# Varying a nanobody against an archaeal 4Fe-4S binding protein

The target was the 4Fe-4S binding protein from an Archaeoglobi archaeon.

Target sequence: MRIYIRFSPKIVGNPIISKVILSTGAPINILRAKIDHSGGEMLLEVPDEFSERVVSEFRKCGVEIREVRTAVEHDRERCIDCGLCISICPTSVFSFSRDFMLELDEKRCVQCGICVSSCPHGALSLVRT

Starting nanobody, numbered sequentially along the chain: QVQLQQSGGGLVQAGGSLRLSCAASGRTDSYFYMGWFRQAPGKEREFVGGIARLFGDTTYADSVRGRFTISRDDAKATVYLQMNSLKPEDTAVYYCATSEKYGPTRRASDYAIWGQGTQVTVSS

Backbone model:
């Protein structure tokens, strides 16, 4: 399960992630983070068996929390298999098959949108699932 | 559900600056991307730039890149369009709009809720 959290400047100095890990035992993976003294945002991966406990513990800490369900949609008809998205993706979502056709490993996507804005043929979009 | 109230705009000399505001109210958690569009007289509405609600990733049309900056204030549910180095060809009605897409989209048809529009006029 992927969750987004946002925390205010009032709580950015607190050890929120470590407190939740220690209280739940959950192996929380941080996929993306943007943090400074004015607050923070994180995209987290949580094993499904821990998800309810982890969400509950984050709510007790006063963070904004939501489940994130996104997919990268690929329009094969618009795509010319140019490989630009392979070069620009920071997390290696895109690769070529043996037949030199574009393949996607959507589990690697961190929703930055660079590939969508850069594709000259409009073959990619970030969609809610 | 979500309502968008625009402010700012007006008349400015070429080379000047303006800041537009788009304040969201109501169900402000119902969208994930906010775009800015503009429409000059006799032209189609064109994408100017946008900002993702999650992490604040920005995208700009080539015609404004380096001159326009999009920022946000999450506490006020407000998005800003800072327009610098304005040119007469930037003269248009500017609209903010929201989309349920998580990432950038340049297509006006992907935006469901629109602000009322703000006139920007750049004199030579």
């Amino acid at each position: 399960m992927r969750i987004y959290i946002r925390f205010s400047p009032k709580i950015v100095g607190n050890p929120i992630i470590s407190k939740v890990i220690l209280s739940t035992g959950a192996p929380i993976n941080i996929l993306r983070a943007k943090i400074d003294h004015s607050g923070g945002e994180m995209l987290l991966e949580v094993p499904d068996e821990f998800s309810e406990r982890v969400v509950s513990e984050f709510r007790k800490c006063g963070v904004e929390i939501r489940e994130v369900r996104t997919a990268v949609e690929h329009d094969r008809e618009r795509c010319i298999d140019c490989g630009l998205c392979i070069s620009i993706c920071p997390t290696s979502v895109f690769s070529f098959s043996r037949d030199f056709m574009l393949e996607l490993d959507e589990k690697r996507c961190v929703q930055c949108g660079i590939c969508v804005s850069s594709c000259p043929h409009g073959a990619l979009s970030l969609v809610r699932t | 559900q979500v309502q968008l109230q625009q402010s700012g705009g007006g008349l400015v000399q070429a080379g000047g600056s303006l800041r537009l505001s788009c304040a969201a109210s109501g169900r402000t958690d119902s969208y994930f991307y906010m775009g800015w569009f503009r429409q000059a007289p006799g032209k189609e509405r064109e994408f100017v730039g946008g900002i993702a609600r999650l992490f604040g990733d920005t995208t700009y049309a080539d015609s404004v890149r380096g001159r326009f900056t999009i920022s946000r204030d999450d506490a006020k549910a407000t998005v800003y369009l800072q327009m610098n180095s304005l040119k007469p060809e930037d003269t248009a009605v500017y609209y903010c709009a929201t989309s349920e897409k998580y990432g950038p989209t340049r297509r006006a048809s992907d935006y469901a809720i629109w602000g009322q529009g703000t006139q920007v006029t750049v004199s030579s």

All structures and binding effects here were computed, and experiments might show otherwise.

## 1. F55K+P104H+R107E

The binder's Phe55, in CDR2, sat among target Tyr4, Arg32, Ala33, Lys34, Glu41, Met42 and Leu43. In CDR3, Pro104 touched target Gly113 and Val116, and Arg107 lay near target Arg78, a like charge.

The result was a large predicted loss. No reliable pose emerged, though putting a charge in the closely packed phenylalanine site may have been costly.

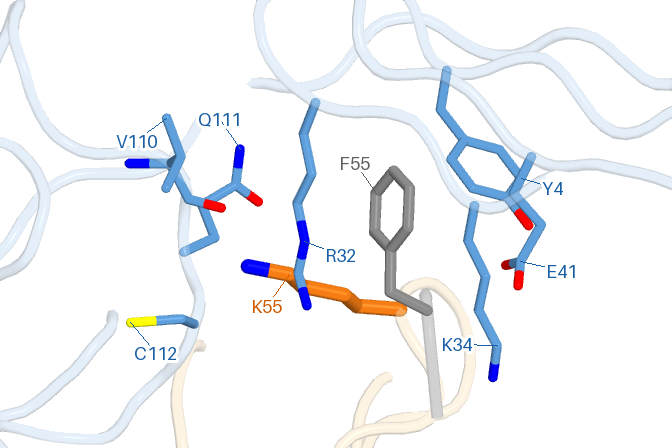
F55K overlaid on the earlier pose near target Tyr4, Arg32 and Glu41, with the old side chain gray, the new one orange and target residues blue. These views use one predicted model apiece and draw its polar contacts as dashes; a bond that most other predictions lack is treated as absent in the text.

## 2. F55I+T59L

Binder Phe55 lay against the target's strands, and Thr59 touched target Ser117, in a helix.

Predicted affinity fell sharply, and the binder could not be placed with confidence. Isoleucine is nonpolar too, so position 55 may need a particular shape, although T59L could also have been responsible.

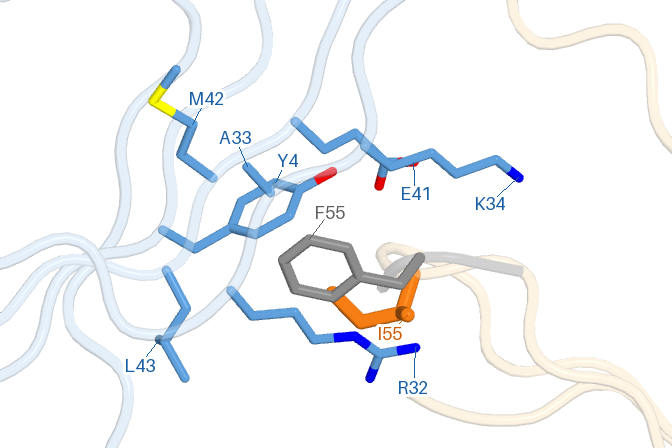
F55I overlaid on the earlier pose among target Tyr4, Lys34, Met42 and Leu43.

## 3. F32D+D57Q+R107D

Phe32, in CDR1, rested against target Arg66 and Arg128. Binder Asp57 formed a salt bridge with target Arg32 and touched Cys112, while binder Arg107 was near target Arg78.

This variant was expected to be a weaker binder, and its pose was uncertain. Adding acids near target arginines apparently did not make up for removing a ring and a salt bridge.

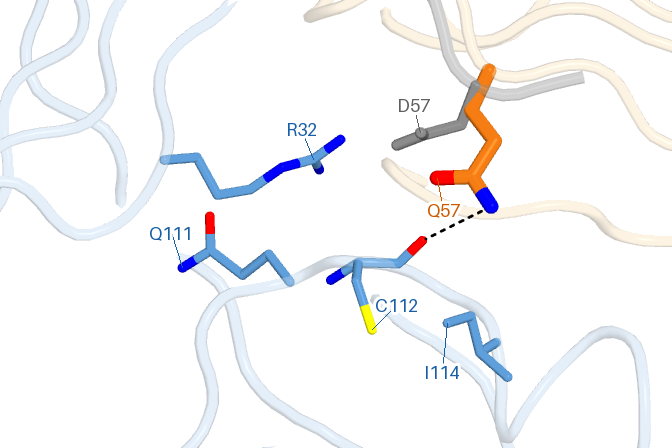
D57Q with target Arg32, Gln111 and Cys112.

## 4. E100Q+P104H

The binder's Glu100 had no consistent target contact, and its Pro104 met target Gly113 and Val116.

The pair was predicted to diminish binding greatly. With no dependable pose, crowding by the larger histidine was only a possible explanation.

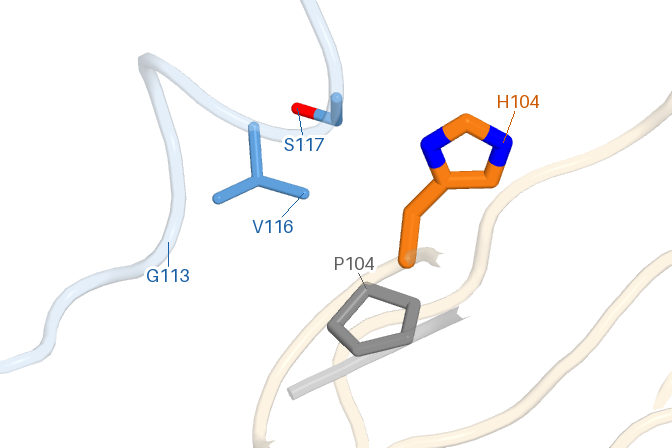
P104H beside target Gly113, Val116 and Ser117.

## 5. T59N+P104Y

Binder Thr59 and Pro104 touched one patch of the target, the former at Ser117 and the latter at Gly113 and Val116.

A large predicted loss followed, leaving the new contacts unresolved. It again suggested little room for bulk at position 104, though that change was not made alone.

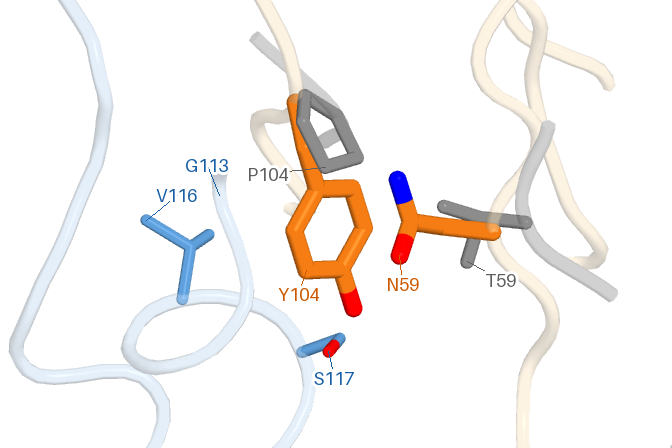
T59N+P104Y with target Gly113, Val116 and Ser117.

## 6. R53G+K101Y+Y102F

Binder Arg53 made a backbone hydrogen bond to target Arg6 and a salt bridge with Glu64, but also lay near the target's positive Arg66. Binder Lys101 grazed target Leu126 and Val127, and binder Tyr102 leaned on target Thr70 and Arg128.

Predicted affinity fell. Gly53 kept the backbone bond, Tyr101 met target Val127, and Phe102 touched target Val68 and Thr70. Binder Tyr31 replaced Phe32 against target Arg66, and binder Arg106 bonded to the backbone of target Ser117. Losing charged or polar groups at all three changed positions may have outweighed the new contacts.

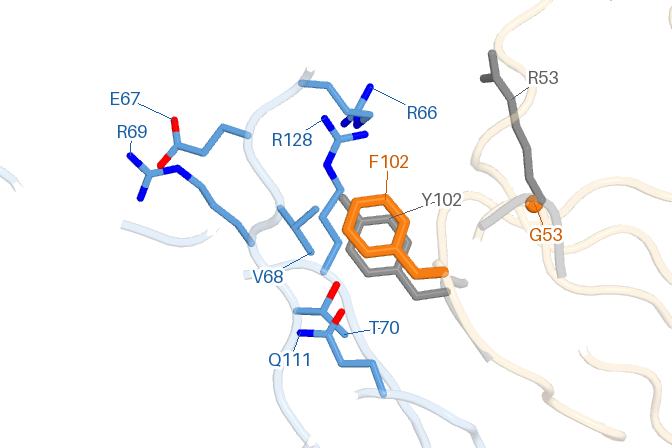
R53G+Y102F with target Arg66, Val68, Thr70 and Arg128.

## 7. T28N+K101R

Thr28, in CDR1, made no lasting target contact, while binder Lys101 only brushed target Leu126 and Val127.

This variant gave a predicted gain and replaced the starting design as the running best. Asn28 still had no steady partner, but Arg101 hydrogen-bonded to target Ser125. Arginine's reach and extra hydrogen-bond donors plausibly suited this strand, although the two changes were not separated.

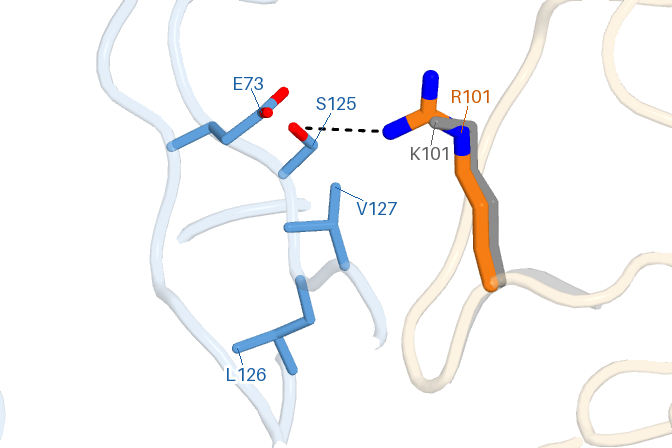
K101R with target Glu73, Ser125, Leu126 and Val127.

## 8. D57L+Y102H

In the running best, Asp57 paired with target Arg32 and touched Cys112. Binder Tyr102 contacted target Val68, Thr70 and Arg128 and shared a backbone hydrogen bond with Leu126.

The variant was expected to be a much weaker binder. No trustworthy pose was found, but leucine cannot form a salt bridge, which offered a likely reason.

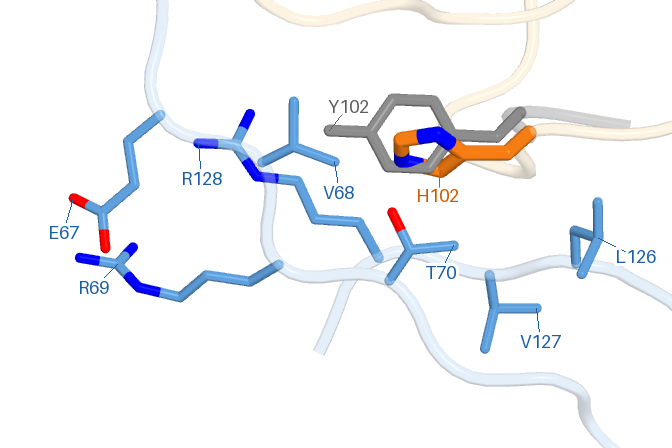
Y102H with target Val68, Thr70, Leu126 and Arg128.

## 9. R53E+P104G

Arg53 of the running best sat near the like-charged target Arg66, and binder Pro104 rested on target Val116 and Ser117.

Predicted affinity rose, and both changes were carried forward. Glu53 formed salt bridges with target Arg6 and Arg66 and a backbone bond to Arg6, despite lying near the target's acidic Glu64. The Gly104 backbone hydrogen-bonded to target Leu124 and Ser125.

Binder Phe32 traded target Arg66 for Thr70, Leu126 and Val127, while binder Asp57 and Tyr102 left target Cys112 and Thr70, respectively. The charge reversal probably turned repulsion into attraction, and glycine may have let CDR3 settle along the target strand. Either or both could have mattered.

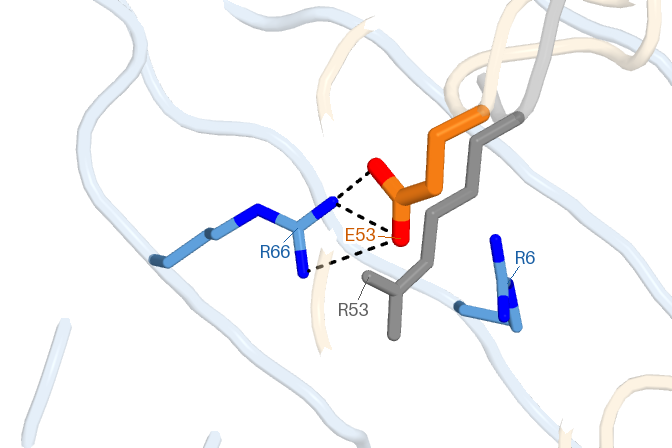
R53E with target Arg6 and Arg66.

## 10. D57L+T105Q

Binder Asp57 held its salt bridge with target Arg32, and binder Thr105 touched target Arg78.

These changes brought a large predicted loss. Leu57 met target Gly113 instead, Gln105 touched target Gly122, and binder Gly104 lost its bond to target Ser125. The missing salt bridge seemed the likeliest cause, as in variant 8.

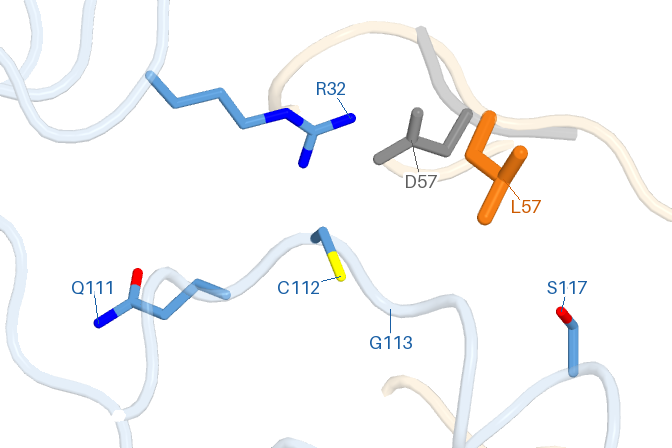
D57L with target Arg32, Cys112 and Gly113.

## 11. R101S+G103R

Binder Arg101 now engaged the target through a salt bridge with Glu73, a hydrogen bond to Ser125 and contact with Val127. Binder Gly103 skimmed target Val116, Leu124 and Ser125.

Predicted affinity fell steeply. Ser101 scarcely reached target Leu126 and Val127, and Arg103 only grazed target Val116. Binder Phe32 lost target Thr70 and Val127, and binder Leu54 lost target Val68. Serine was probably too short to replace arginine, and bulk at 103 may have disturbed the loop.

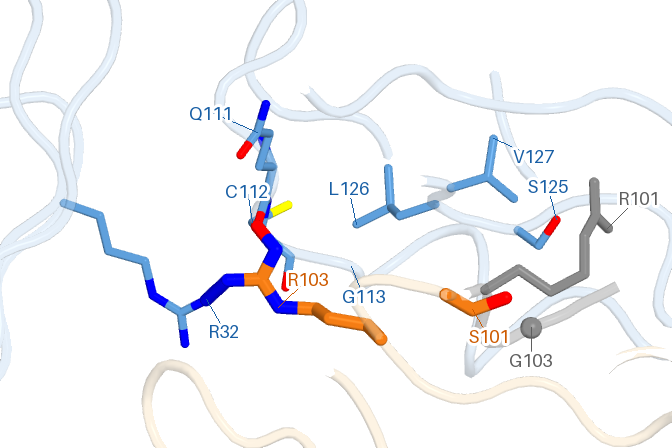
R101S+G103R near target Cys112, Ser125 and Val127, with the old binder overlaid on the new pose.

## 12. F55Y+D57L

Binder Phe55 occupied its site by target Tyr4 and Leu43, with backbone bonds to target Lys34 and Glu41. Binder Asp57 paired with target Arg32.

The changes were predicted to diminish binding severely, and no pose was convincing. Because D57L had accompanied large losses before, the effect of the added hydroxyl remained unclear.

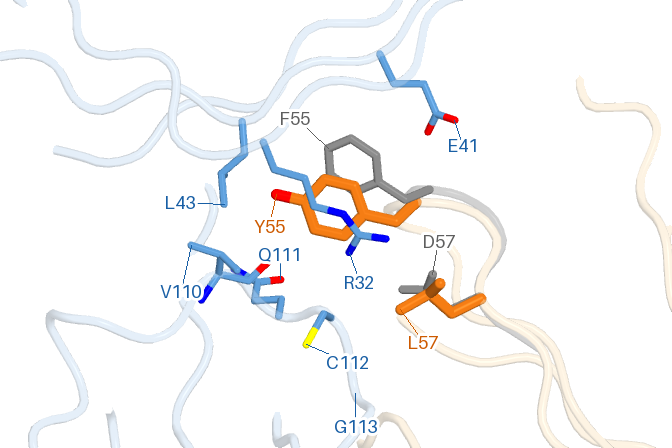
F55Y+D57L overlaid on the earlier pose near target Arg32, Glu41 and Leu43.

## 13. L54S+R101K+Y102W

Binder Leu54 touched target Tyr4 and Val68, and binder Arg101 engaged target Glu73, Ser125 and Val127. Tyr102 lay on target Val116 and Leu126, bonding to the latter's backbone.

A much weaker binder was expected from this combination. Ser54 kept only Tyr4, Lys101 kept the polar contacts but lost Val127, and Trp102 exchanged Val116 for target Gln111 and Arg128. The pose shifted, and binder Phe32 came away from target Thr70, Leu126 and Val127. Reduced nonpolar packing may explain the result.

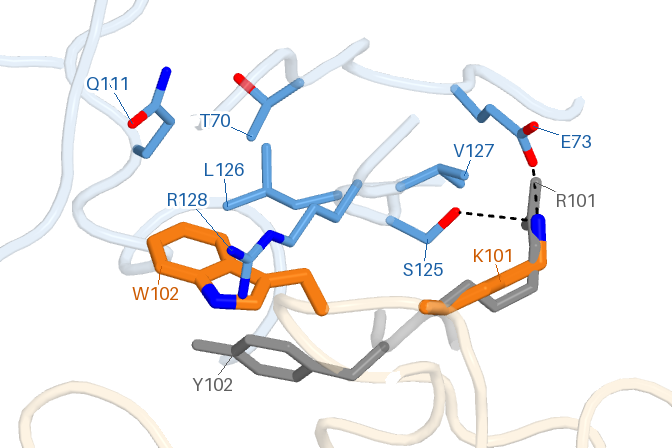
R101K+Y102W near target Glu73, Gln111 and Leu126, with the old binder overlaid on the new pose.

## 14. F55W+G104Q+T105S

Binder Phe55 filled its site on the target's strands, Gly104 bonded to target Leu124 and Ser125, and binder Thr105 touched target Arg78.

The predicted loss was large. Trp55 kept the old contacts except target Ala33. Gln104 bonded to the backbone of target Gly113 and Leu126 instead, and Ser105 to target Ser125.

The binder moved, gaining contacts that included a salt bridge from Asp57 to target Lys34, but its Phe32 again lost target Thr70, Leu126 and Val127. Larger side chains at 55 and 104 may have forced a poorer overall fit.

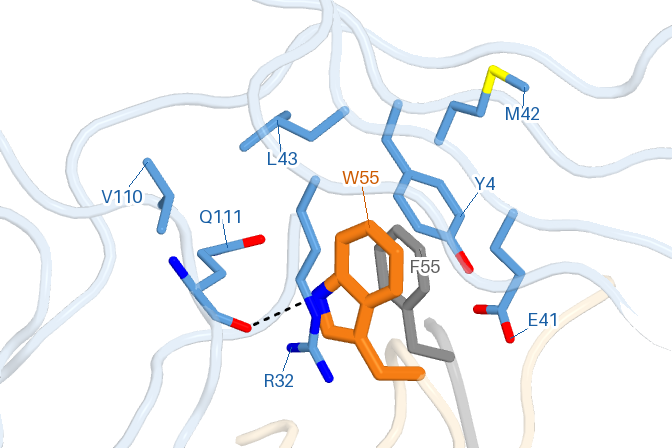
F55W among target Tyr4, Arg32, Glu41 and Leu43.

## 15. D57L+Y102H

The changes from variant 8 were made on the newer running best. Here Asp57 paired with target Arg32, and binder Tyr102 touched target Val116 and Leu126.

Predicted affinity fell far below that of the running best, with no reliable placement. Removal of the Asp57 charge was again a plausible cause.

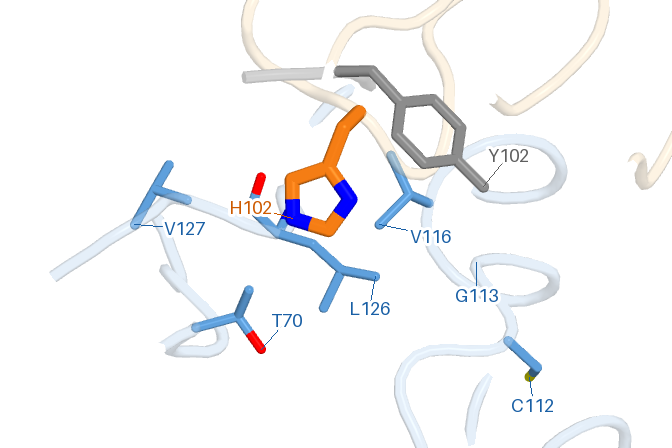
Y102H with target Thr70, Val116 and Leu126.

## 16. Y102H+T105Q+R106F

Binder Tyr102 lay against target Val116 and Leu126. Further along CDR3, Thr105 touched target Arg78, and Arg106 hardly reached target Ser117.

Together the changes were predicted to boost binding, making this the running best. His102 kept the Val116 contact and the backbone bond to Leu126, Gln105 hydrogen-bonded to Arg78, and Phe106 settled against Ser117. Binder Asp29 and Asp57 picked up target Arg66 and Cys112, respectively, while binder Gly104 lost its bond to target Ser125.

The new hydrogen bond and ring contact may both have helped. Y102H and T105Q had each appeared in large losses alongside D57L, so their acceptance here pointed further toward D57L as the problem.

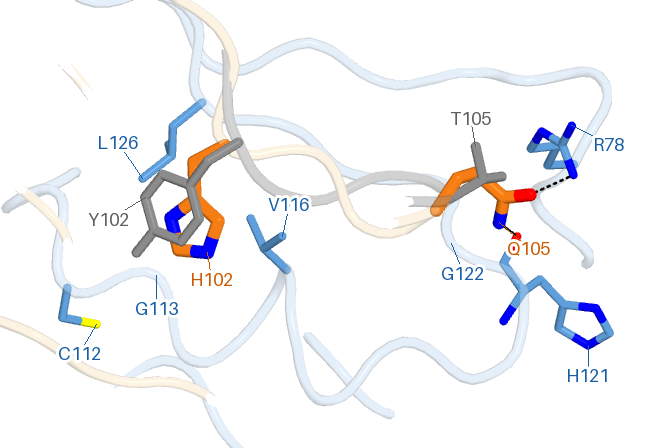
Y102H+T105Q with target Arg78, Val116 and Leu126.

## What the predictions favored

Variant 16 was the overall best, carrying T28N+R53E+K101R+Y102H+P104G+T105Q+R106F. It was expected to be a much stronger binder than the starting design, and its interface was modelled with confidence.

Final sequence: QVQLQQSGGGLVQAGGSLRLSCAASGRNDSYFYMGWFRQAPGKEREFVGGIAELFGDTTYADSVRGRFTISRDDAKATVYLQMNSLKPEDTAVYYCATSERHGGQFRASDYAIWGQGTQVTVSS

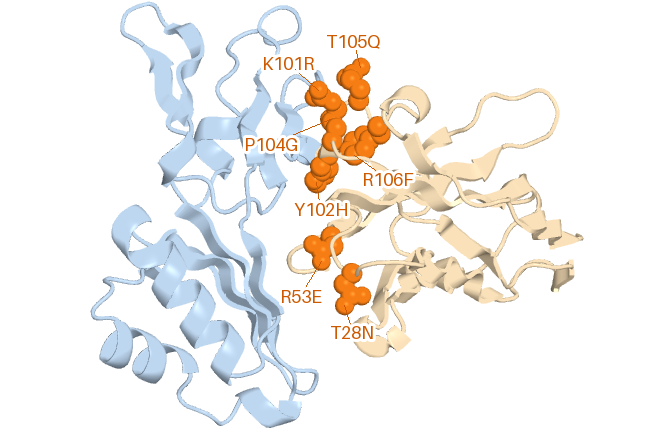
The final complex, with the target pale blue, the binder pale orange and side chains that differ from the start as orange spheres.

Every variant combined changes, so preferences at single positions remained inferences. In CDR2, the predictions favored a nonpolar center flanked by acids. Leu54 and Phe55 covered the target's strands around Tyr4, with Glu53 facing target Arg6 and Arg66 and Asp57 facing target Arg32. In CDR1, they favored keeping the Phe32 ring against target Thr70, Leu126 and Val127. The framework added salt bridges from Arg72 to target Glu41 and from Asp74 to target Arg6.

In CDR3, they favored a loop lying along the target strand from Leu124 to Arg128, held by backbone bonds from binder Glu100, His102 and Gly104. This went with a long, positive arginine at 101 for target Glu73, a modest ring at 102 and glycines at 103 and 104. A hydrogen-bonding glutamine at 105 met target Arg78, and an aromatic ring at 106 met target Ser117.

The predictions disfavored variants that replaced binder Phe55, removed the Asp57 charge, shortened Arg101 or put bulky residues at 103 or 104. They also disfavored shifts that pulled Phe32 off its patch, even when new contacts formed elsewhere.